The target was a bacterial tRNA (guanine-N(1)-)-methyltransferase.

Target sequence: MRIDVLTLFPNMINSYIGESIISRAIENKIIEVNVIDFRSFSASKHKKVDDSPYGGGSGMVLSVQPIHDCLISIEGYKEALKIMMTPQGKTYHQTDAYELTKVNHMIILCGHYEGYDERIRDLFDLEISIGDYVLTGGEIGALVLIDSISRLIPNVLNKGDSFKDDSFSSYMLEHPHYTRPQVFNGKAVPDVLLSGNHKEIEKWRQEQSLKRTKERRPDLLKRGDDNGKV

Starting binder: GDDAEAVAKEVEAKLDSAKSQLDRFEEEVKKSDDPEFKKQYADAKQAYDKINKKFEREKAEGPAEISKKGFEKRFRMLGAMLKKLENR

Predicted complex (target, then binder):
Amino acid sequence: MRIDVLTLFPNMINSYIGESIISRAIENKIIEVNVIDFRSFSASKHKKVDDSPYGGGSGMVLSVQPIHDCLISIEGYKEALKIMMTPQGKTYHQTDAYELTKVNHMIILCGHYEGYDERIRDLFDLEISIGDYVLTGGEIGALVLIDSISRLIPNVLNKGDSFKDDSFSSYMLEHPHYTRPQVFNGKAVPDVLLSGNHKEIEKWRQEQSLKRTKERRPDLLKRGDDNGKV
Amino acid sequence: GDDAEAVAKEVEAKLDSAKSQLDRFEEEVKKSDDPEFKKQYADAKQAYDKINKKFEREKAEGPAEISKKGFEKRFRMLGAMLKKLENR
Repeated sequence: MRIDVLTLFPNMINSYIGESIISRAIENKIIEVNVIDFRSFSASKHKKVDDSPYGGGSGMVLSVQPIHDCLISIEGYKEALKIMMTPQGKTYHQTDAYELTKVNHMIILCGHYEGYDERIRDLFDLEISIGDYVLTGGEIGALVLIDSISRLIPNVLNKGDSFKDDSFSSYMLEHPHYTRPQVFNGKAVPDVLLSGNHKEIEKWRQEQSLKRTKERRPDLLKRGDDNGKV
Repeated sequence: GDDAEAVAKEVEAKLDSAKSQLDRFEEEVKKSDDPEFKKQYADAKQAYDKINKKFEREKAEGPAEISKKGFEKRFRMLGAMLKKLENR
């Protein structure tokens, strides 16, 4: 899997992907992450990437030319899935991460300022939001995608089954977890987890997961019923 | 070549099929007050529009410039969105 990140702040991306599991996945060539500063593609004398908006208004808008020329410079850009990070996009969920693992090459654009020249949207295949909040730039959103997708690729985690029990993989919140000690401040690990009865443990886990989901995230139960994963 | 023209026809047929499905859902979404259904429709409509713009752009460059693999991936993603709308 190849990921190209278009950003004005390469160090924000490079600092994160240089750590732990993700850096190991890159080093082992399981994933390739290229960070491209699209300012270098500006045709302007001063390498400008922004300008004031037509029609007036406060702030600056990212210009189309540097981003367009950056895109077409990337080998395979026509086949690559082109993603724009924007609060106006589709809200990103775990099911989207699973679908994106099927993509061999993606390009992720990180925005800044008041937003993008509208013509940039036509160059991109997906517009993705990581939530109903505005950030200073798209780099945190791009990192959310890189992290959440990378951990789903075989051989990135130590054991291939560790992501199957995640809260959002089954449209239910995870069951409670307990580890040593068996008693802490008068609170004991539930007896079923100490029983060695794997059928009863799994039943208890499913009951707890459903109970917690009903209490905290009943919306996930509706989403699970309505999700056509094809 | 012949392969390039066949790819263009295949992409066009898939776009026509997707548009027909979206037109049916548009009438239903206008009558619905379900915000999740309206959002699912909007996402699928946007995905369709972006695929159509990509096709028109590449077709204008020449039929040989149409990336079959690029469109197959995008139609798979759109198909999942359309299936979700159908199964609501």

All structures and outcomes here are computed predictions, and none was verified by measurement.

## Candidate 1: A47L

Ala47, in the binder's second helix, had no steady contact with the target. With A47L, the complex was predicted to form more readily. Leu47 packed against the target's Leu126, so the longer side chain probably reached a hydrophobic surface that alanine could not. This became the working design, the basis for further changes and comparisons.

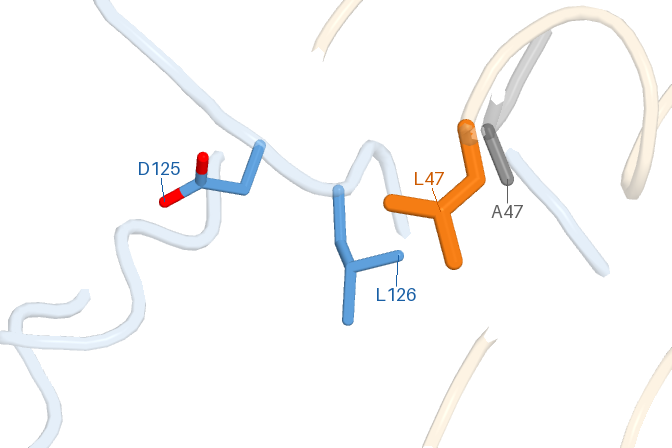
A47L beside the target's Asp125 and Leu126, with the old side chain gray, the new one orange and target residues blue. The close-ups each come from a single predicted structure, whose polar contacts are dashed; only those that persist from model to model count as bonds in the text.

## Candidate 2: R74H

Arg74, in the binder's third helix, formed a salt bridge with the target's Asp125 and hydrogen bonds to the backbone of its Glu79 and Ala80, close to its Lys82. R74H rendered the binder less potent in the prediction. His74 still touched and hydrogen-bonded to Asp125, but the salt bridge and backbone bonds disappeared. Histidine, short and mostly uncharged, probably suited this acidic partner less well.

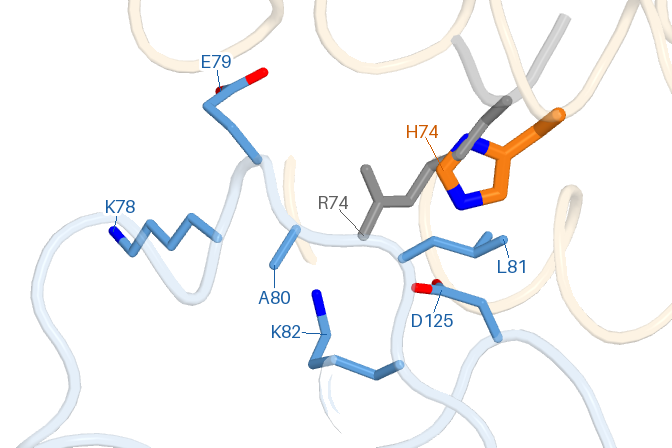
R74H near the target's Lys78 to Lys82 and Asp125.

## Candidate 3: R74K and A80P

Arg74 was changed again, along with the binder's Ala80, which rested on the target's Glu99 from the same helix. The pair was expected to make the binder engage the target no differently, and was not kept. Lys74 lost the backbone bonds but retained the Asp125 salt bridge, while Pro80 still touched Glu99. Alongside the histidine result, this suggested that positive charge mattered most at position 74.

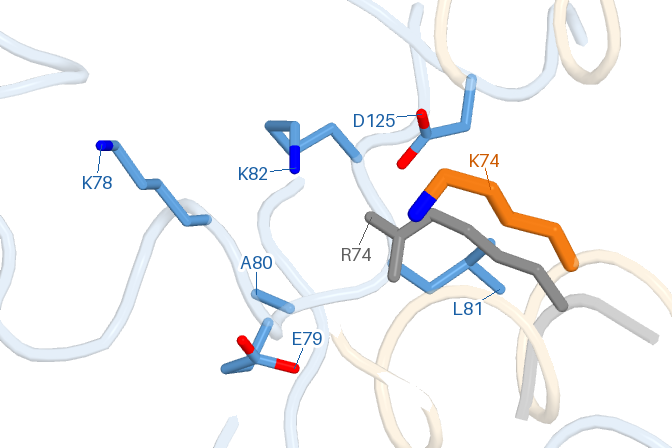
R74K near the target's Lys78 to Lys82 and Asp125.

## Candidate 4: L47K and M77P

The binder's Leu47 touched the target's Leu126, and Met77, in the third helix, lay against the target's Leu81, Leu100 and Leu126. In the model, this variant bound far less favorably than the working design. No reliable placement emerged, so new contacts could not be read. Lysine brought charge to a hydrophobic patch, and proline could have both removed packing and distorted the helix; either might have been responsible.

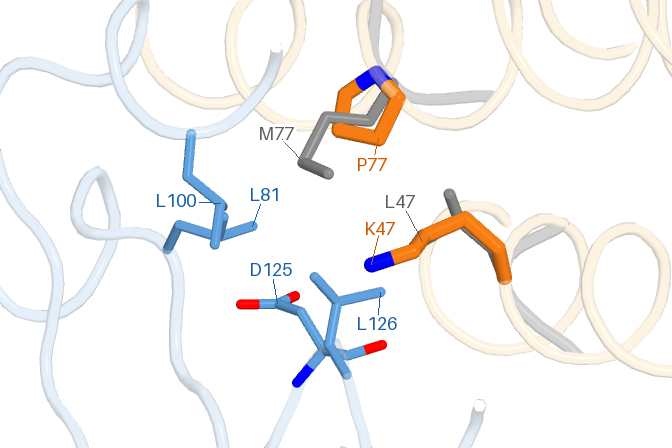
M77P and L47K laid onto the earlier design's pose, with the target's Leu81, Leu100, Asp125 and Leu126.

## Candidate 5: G70D

Gly70, early in the binder's third helix, only grazed the target's Glu79. For G70D, predicted binding was greatly weakened. Asp70 pressed against Glu79, which lost contacts with the binder's Ser67 and Arg74. Crowding one carboxylate against another was the likely cause.

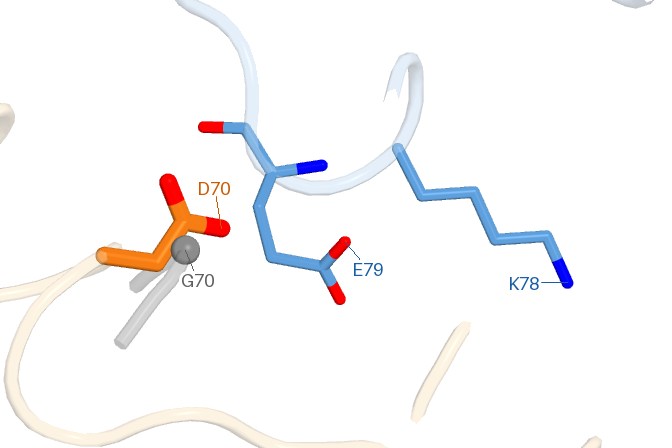
G70D beside the target's Lys78 and Glu79.

## Candidate 6: K54R and K73R

The binder's Lys54, in the second helix, hydrogen-bonded to the backbone of the target's Lys78. Lys73, in the third, bonded to the target's Asn104 and Glu79 backbone. The computed effect of K54R with K73R on affinity was detrimental. Both arginines preserved those bonds, and Arg73 added packing on Glu79 and Val103. Contacts elsewhere lapsed, including the binder's Glu61 salt bridge to Lys78, but nothing clearly explained the decline or singled out one change.

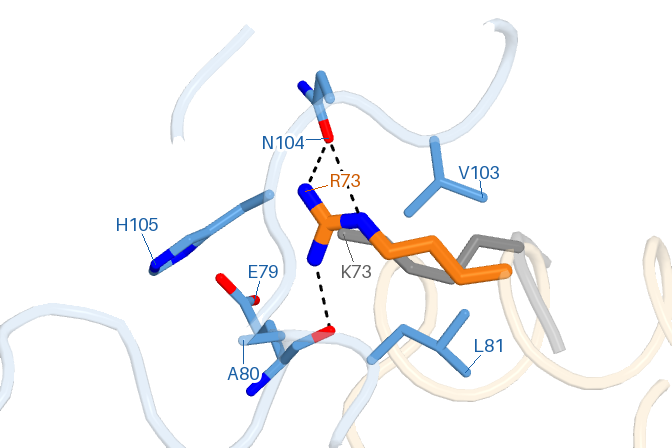
K73R among the target's Glu79 to Leu81 and Val103 to His105.

## Candidate 7: K50R

Lys50, in the binder's second helix, hydrogen-bonded to the backbone of the target's Arg121 and Phe124 and lay against Asp125. With K50R, the complex was predicted to form about as readily, so lysine stayed. Arg50 kept these contacts, adding packing on Arg121 and a salt bridge to the target's Glu127. Either long, basic side chain apparently served the backbone carbonyls.

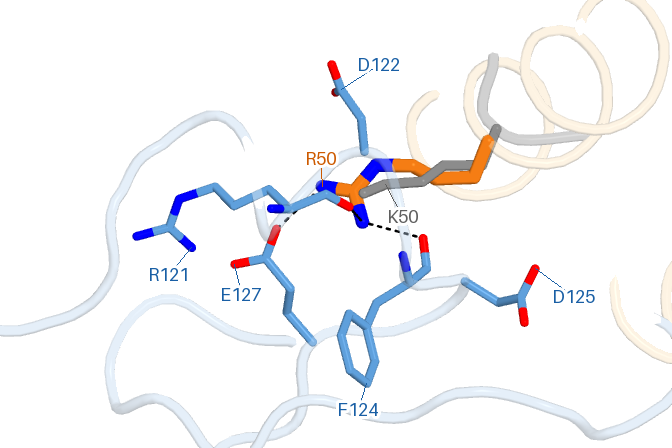
K50R near the target's Arg121, Phe124, Asp125 and Glu127.

## Candidate 8: K84E

Lys84, late in the binder's third helix, sat close to another positive charge, the target's Lys90. K84E rendered the binder far more potent in the prediction. Glu84 formed a salt bridge with Lys90, and the binder's Lys39 gained hydrogen bonds to the backbone of neighboring Gln88 and Gly89. Turning repulsion into attraction probably outweighed the losses, which included Leu47's packing and the salt bridges from the binder's Lys53 and Glu61. This became the working design.

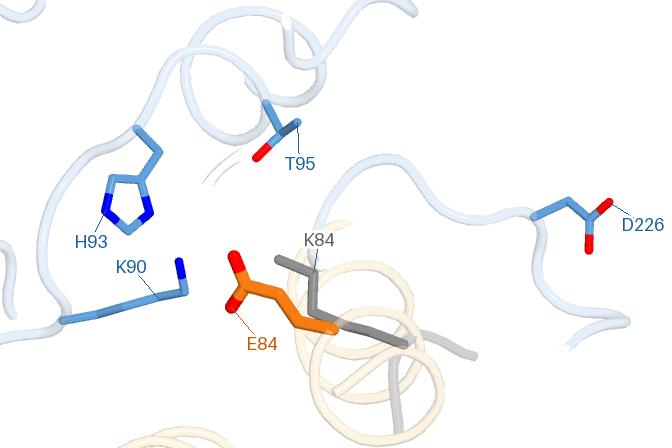
K84E near the target's Lys90, His93 and Thr95.

## Candidate 9: K73Y and R76T

The binder's Lys73 now touched the target's Glu79, Leu81 and Val103, hydrogen-bonding to Asn104 and the Glu79 backbone. Arg76, a helical turn away, lay against the target's Glu99 and Lys102 and formed a salt bridge with Glu99. Together, the changes were expected to make the binder hold the target better. Tyr73 packed on Glu79, Val103 and Asn104 without the hydrogen bonds, and Thr76 kept its packing without the salt bridge. A broad aromatic surface may have helped, as may removing positive charge beside Lys102, but their contributions were not separated. Both entered the working design.

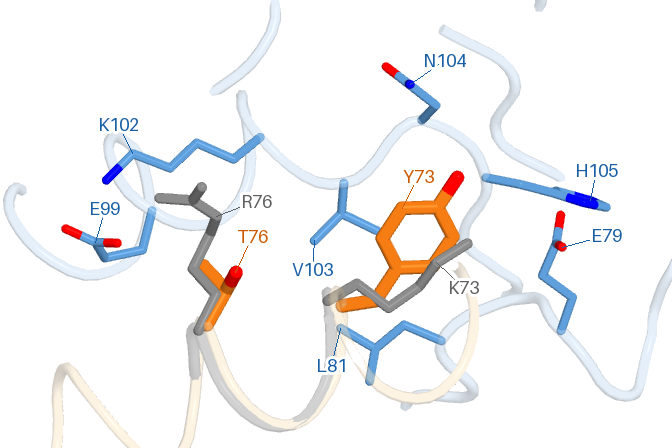
K73Y and R76T near the target's Glu79, Glu99 and Lys102 to Asn104.

## Candidate 10: K69N

Lys69, near the start of the binder's third helix, leaned on the target's Glu79. In the model, the K69N variant bound about as favorably as the working design and was set aside. Asn69 made the same contact, suggesting that it did not require a charge.

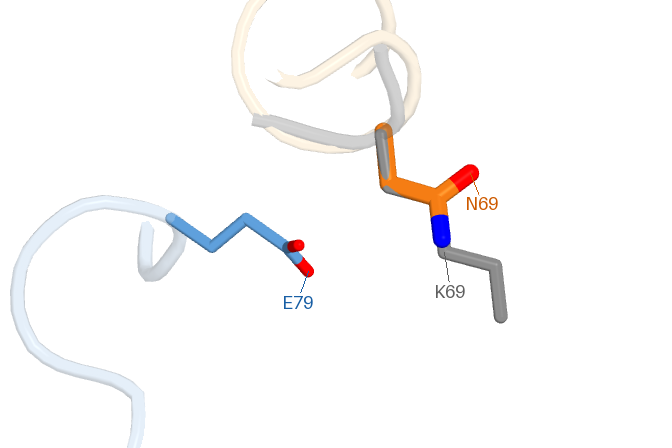
K69N beside the target's Glu79.

## Candidate 11: R88M

Arg88, the binder's last residue, had no lasting target contact. For R88M, predicted binding was essentially unchanged, and arginine was retained. Met88 only brushed the target's Asp226, probably too peripheral a contact to matter.

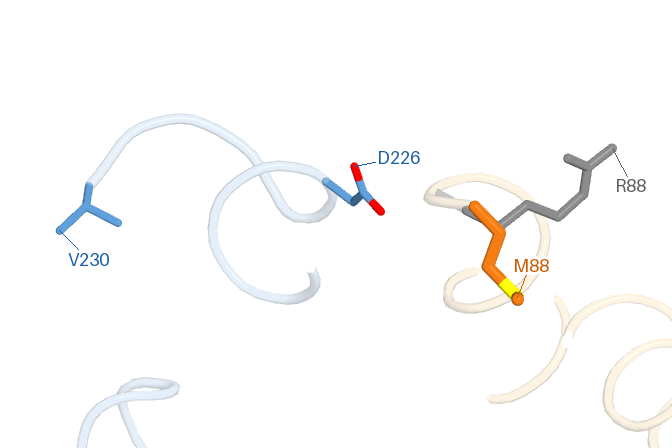
R88M near the target's Asp226 and Val230.

## Candidate 12: E65S

Glu65, in the loop before the binder's third helix, had begun with a salt bridge to the target's Lys78 but now scarcely reached it. E65S had no expected effect on affinity and was not adopted. Ser65 made no steady contact, and there had apparently been little left to lose.

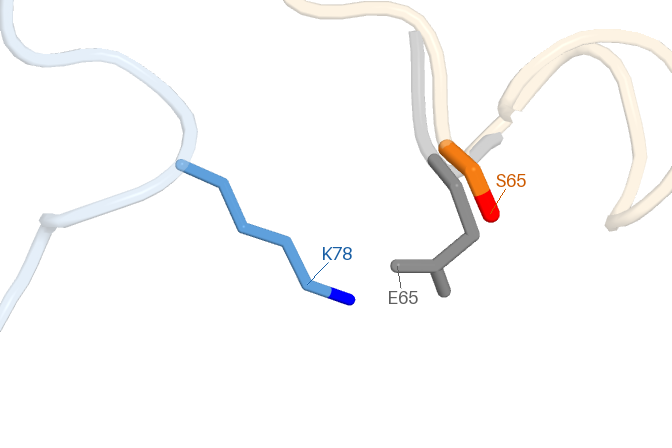
E65S near the target's Lys78.

## Candidate 13: K54E and R88M

The binder's Lys54 still bonded to the backbone of the target's Lys78, while Arg88 made no steady contact. With both changes, the complex was predicted to form less readily. Neither new residue held a target contact, although the binder's Arg74 picked up a bond to that backbone. Since R88M alone had been neutral, K54E was the likely cause: glutamate cannot donate a hydrogen bond to a carbonyl.

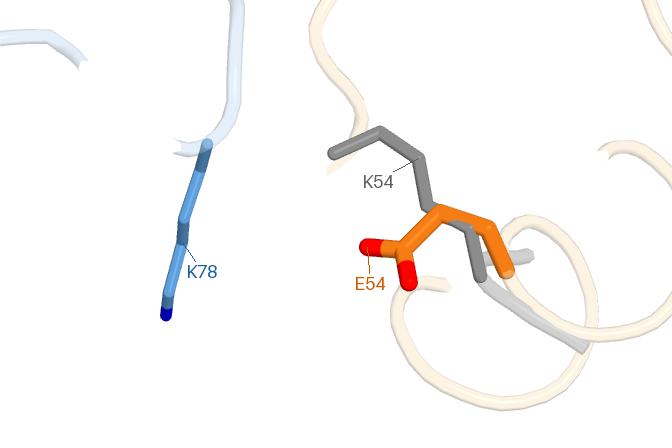
K54E near the target's Lys78.

## Candidate 14: S67R and Y73E

The binder's loop residue Ser67 touched and hydrogen-bonded to the target's Glu79, and Tyr73 covered Glu79, Val103 and Asn104. The pair rendered the binder less potent in the prediction. Arg67 touched Glu79 without a hydrogen bond. Glu73 kept Val103 and bonded to the Asn104 backbone, but left Glu79. Either loss could have contributed.

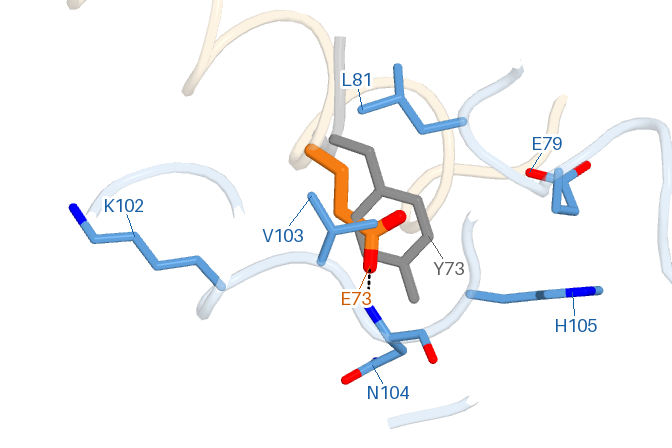
Y73E near the target's Glu79, Leu81 and Lys102 to His105.

## Candidate 15: Y73E

The binder's Tyr73, packed on the target's Glu79, Val103 and Asn104, was now changed alone. Y73E was expected to make the binder hold the target worse. Glu73 touched Val103 and hydrogen-bonded to Asn104's backbone and side chain, but Glu79 lost contact with both it and the binder's Lys69. Y73E thus sufficed for a decline, probably because it traded a broad ring for a negative charge near Glu79.

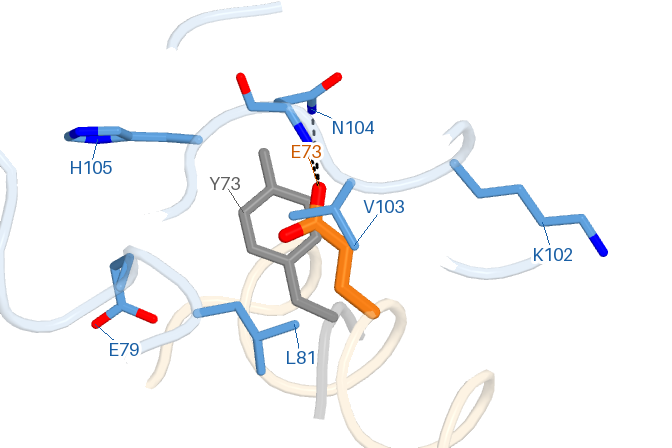
Y73E alone, near the target's Glu79, Leu81 and Lys102 to His105.

## Candidate 16: K50R

The binder's Lys50, still touching the target's Asp125 and bonded to the Arg121 and Phe124 backbone, was revisited in the newer working design. In the model, the K50R variant again bound about as favorably and was not kept. Arg50 added a bond to the Asp125 backbone and a salt bridge to the target's Glu127. These extra polar contacts may only have repaid the cost of displacing water.

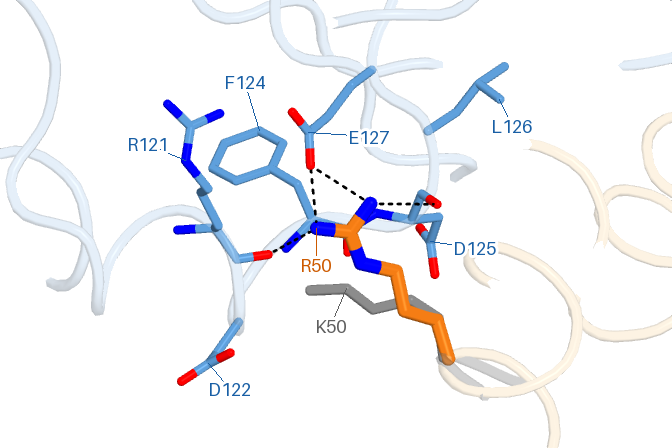
K50R near the target's Arg121 and Phe124 to Glu127.

## Candidate 17: A80R

The binder's Ala80 rested on the target's Glu99. For A80R, predicted binding was about the same, so alanine stayed. Arg80 packed on Glu99 and the target's Thr95 but formed no salt bridge, suggesting room for a larger residue with little reward.

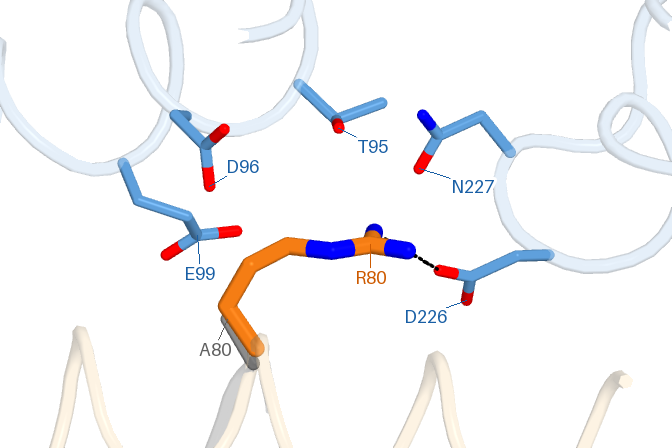
A80R near the target's Thr95, Asp96 and Glu99.

## The final design

Candidate 9 was the best overall, carrying A47L, K73Y, R76T and K84E. It was predicted to bind far better than the starting binder, with a confidently modelled interface.

Final binder: GDDAEAVAKEVEAKLDSAKSQLDRFEEEVKKSDDPEFKKQYADAKQLYDKINKKFEREKAEGPAEISKKGFEYRFTMLGAMLKELENR

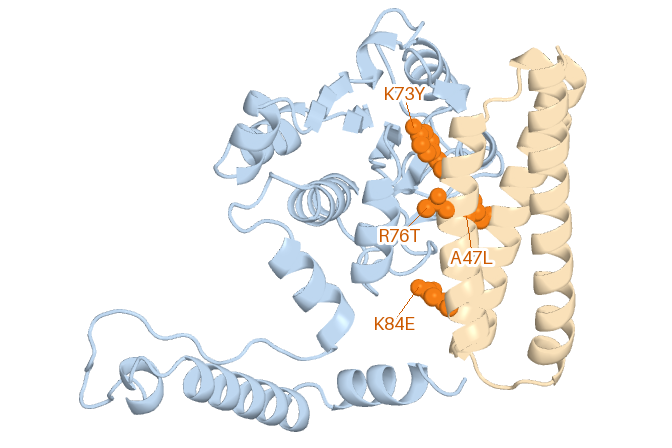
The whole final complex, with the target pale blue, the binder pale orange and side chains that differ from the start as orange spheres.

## What the predictions favor

The binder's third helix carried most of the interface. The predictions favored an acidic residue at position 84 facing the target's Lys90, the largest gain seen, and a basic residue at 74 for the target's Asp125. They also favored Tyr73 across the target's Glu79, Val103 and Asn104, paired with Thr76 against its Glu99 and Lys102. The binder's Met77 packed on the target's Glu99 and Leu100, and Met81 on its Lys90, though neither was varied alone.

In the second helix, the binder's Lys39, Lys50 and Lys54 donated hydrogen bonds to the target's backbone, and arginine served equally at 50. Leucine was favored over alanine at 47, although its direct contact did not persist. Binder positions 65, 69, 80 and 88 tolerated the changes tried without gain.

The predictions argued against acidic residues at binder positions 54, 73 and especially 70, all near the target's Lys78–Glu79 stretch. They also disfavored histidine at 74, lysine at 84, the pairing of Arg54 with Arg73 and, strongly, Lys47 with Pro77. Added contacts often brought no predicted benefit, and matching the target's local charge was the better guide.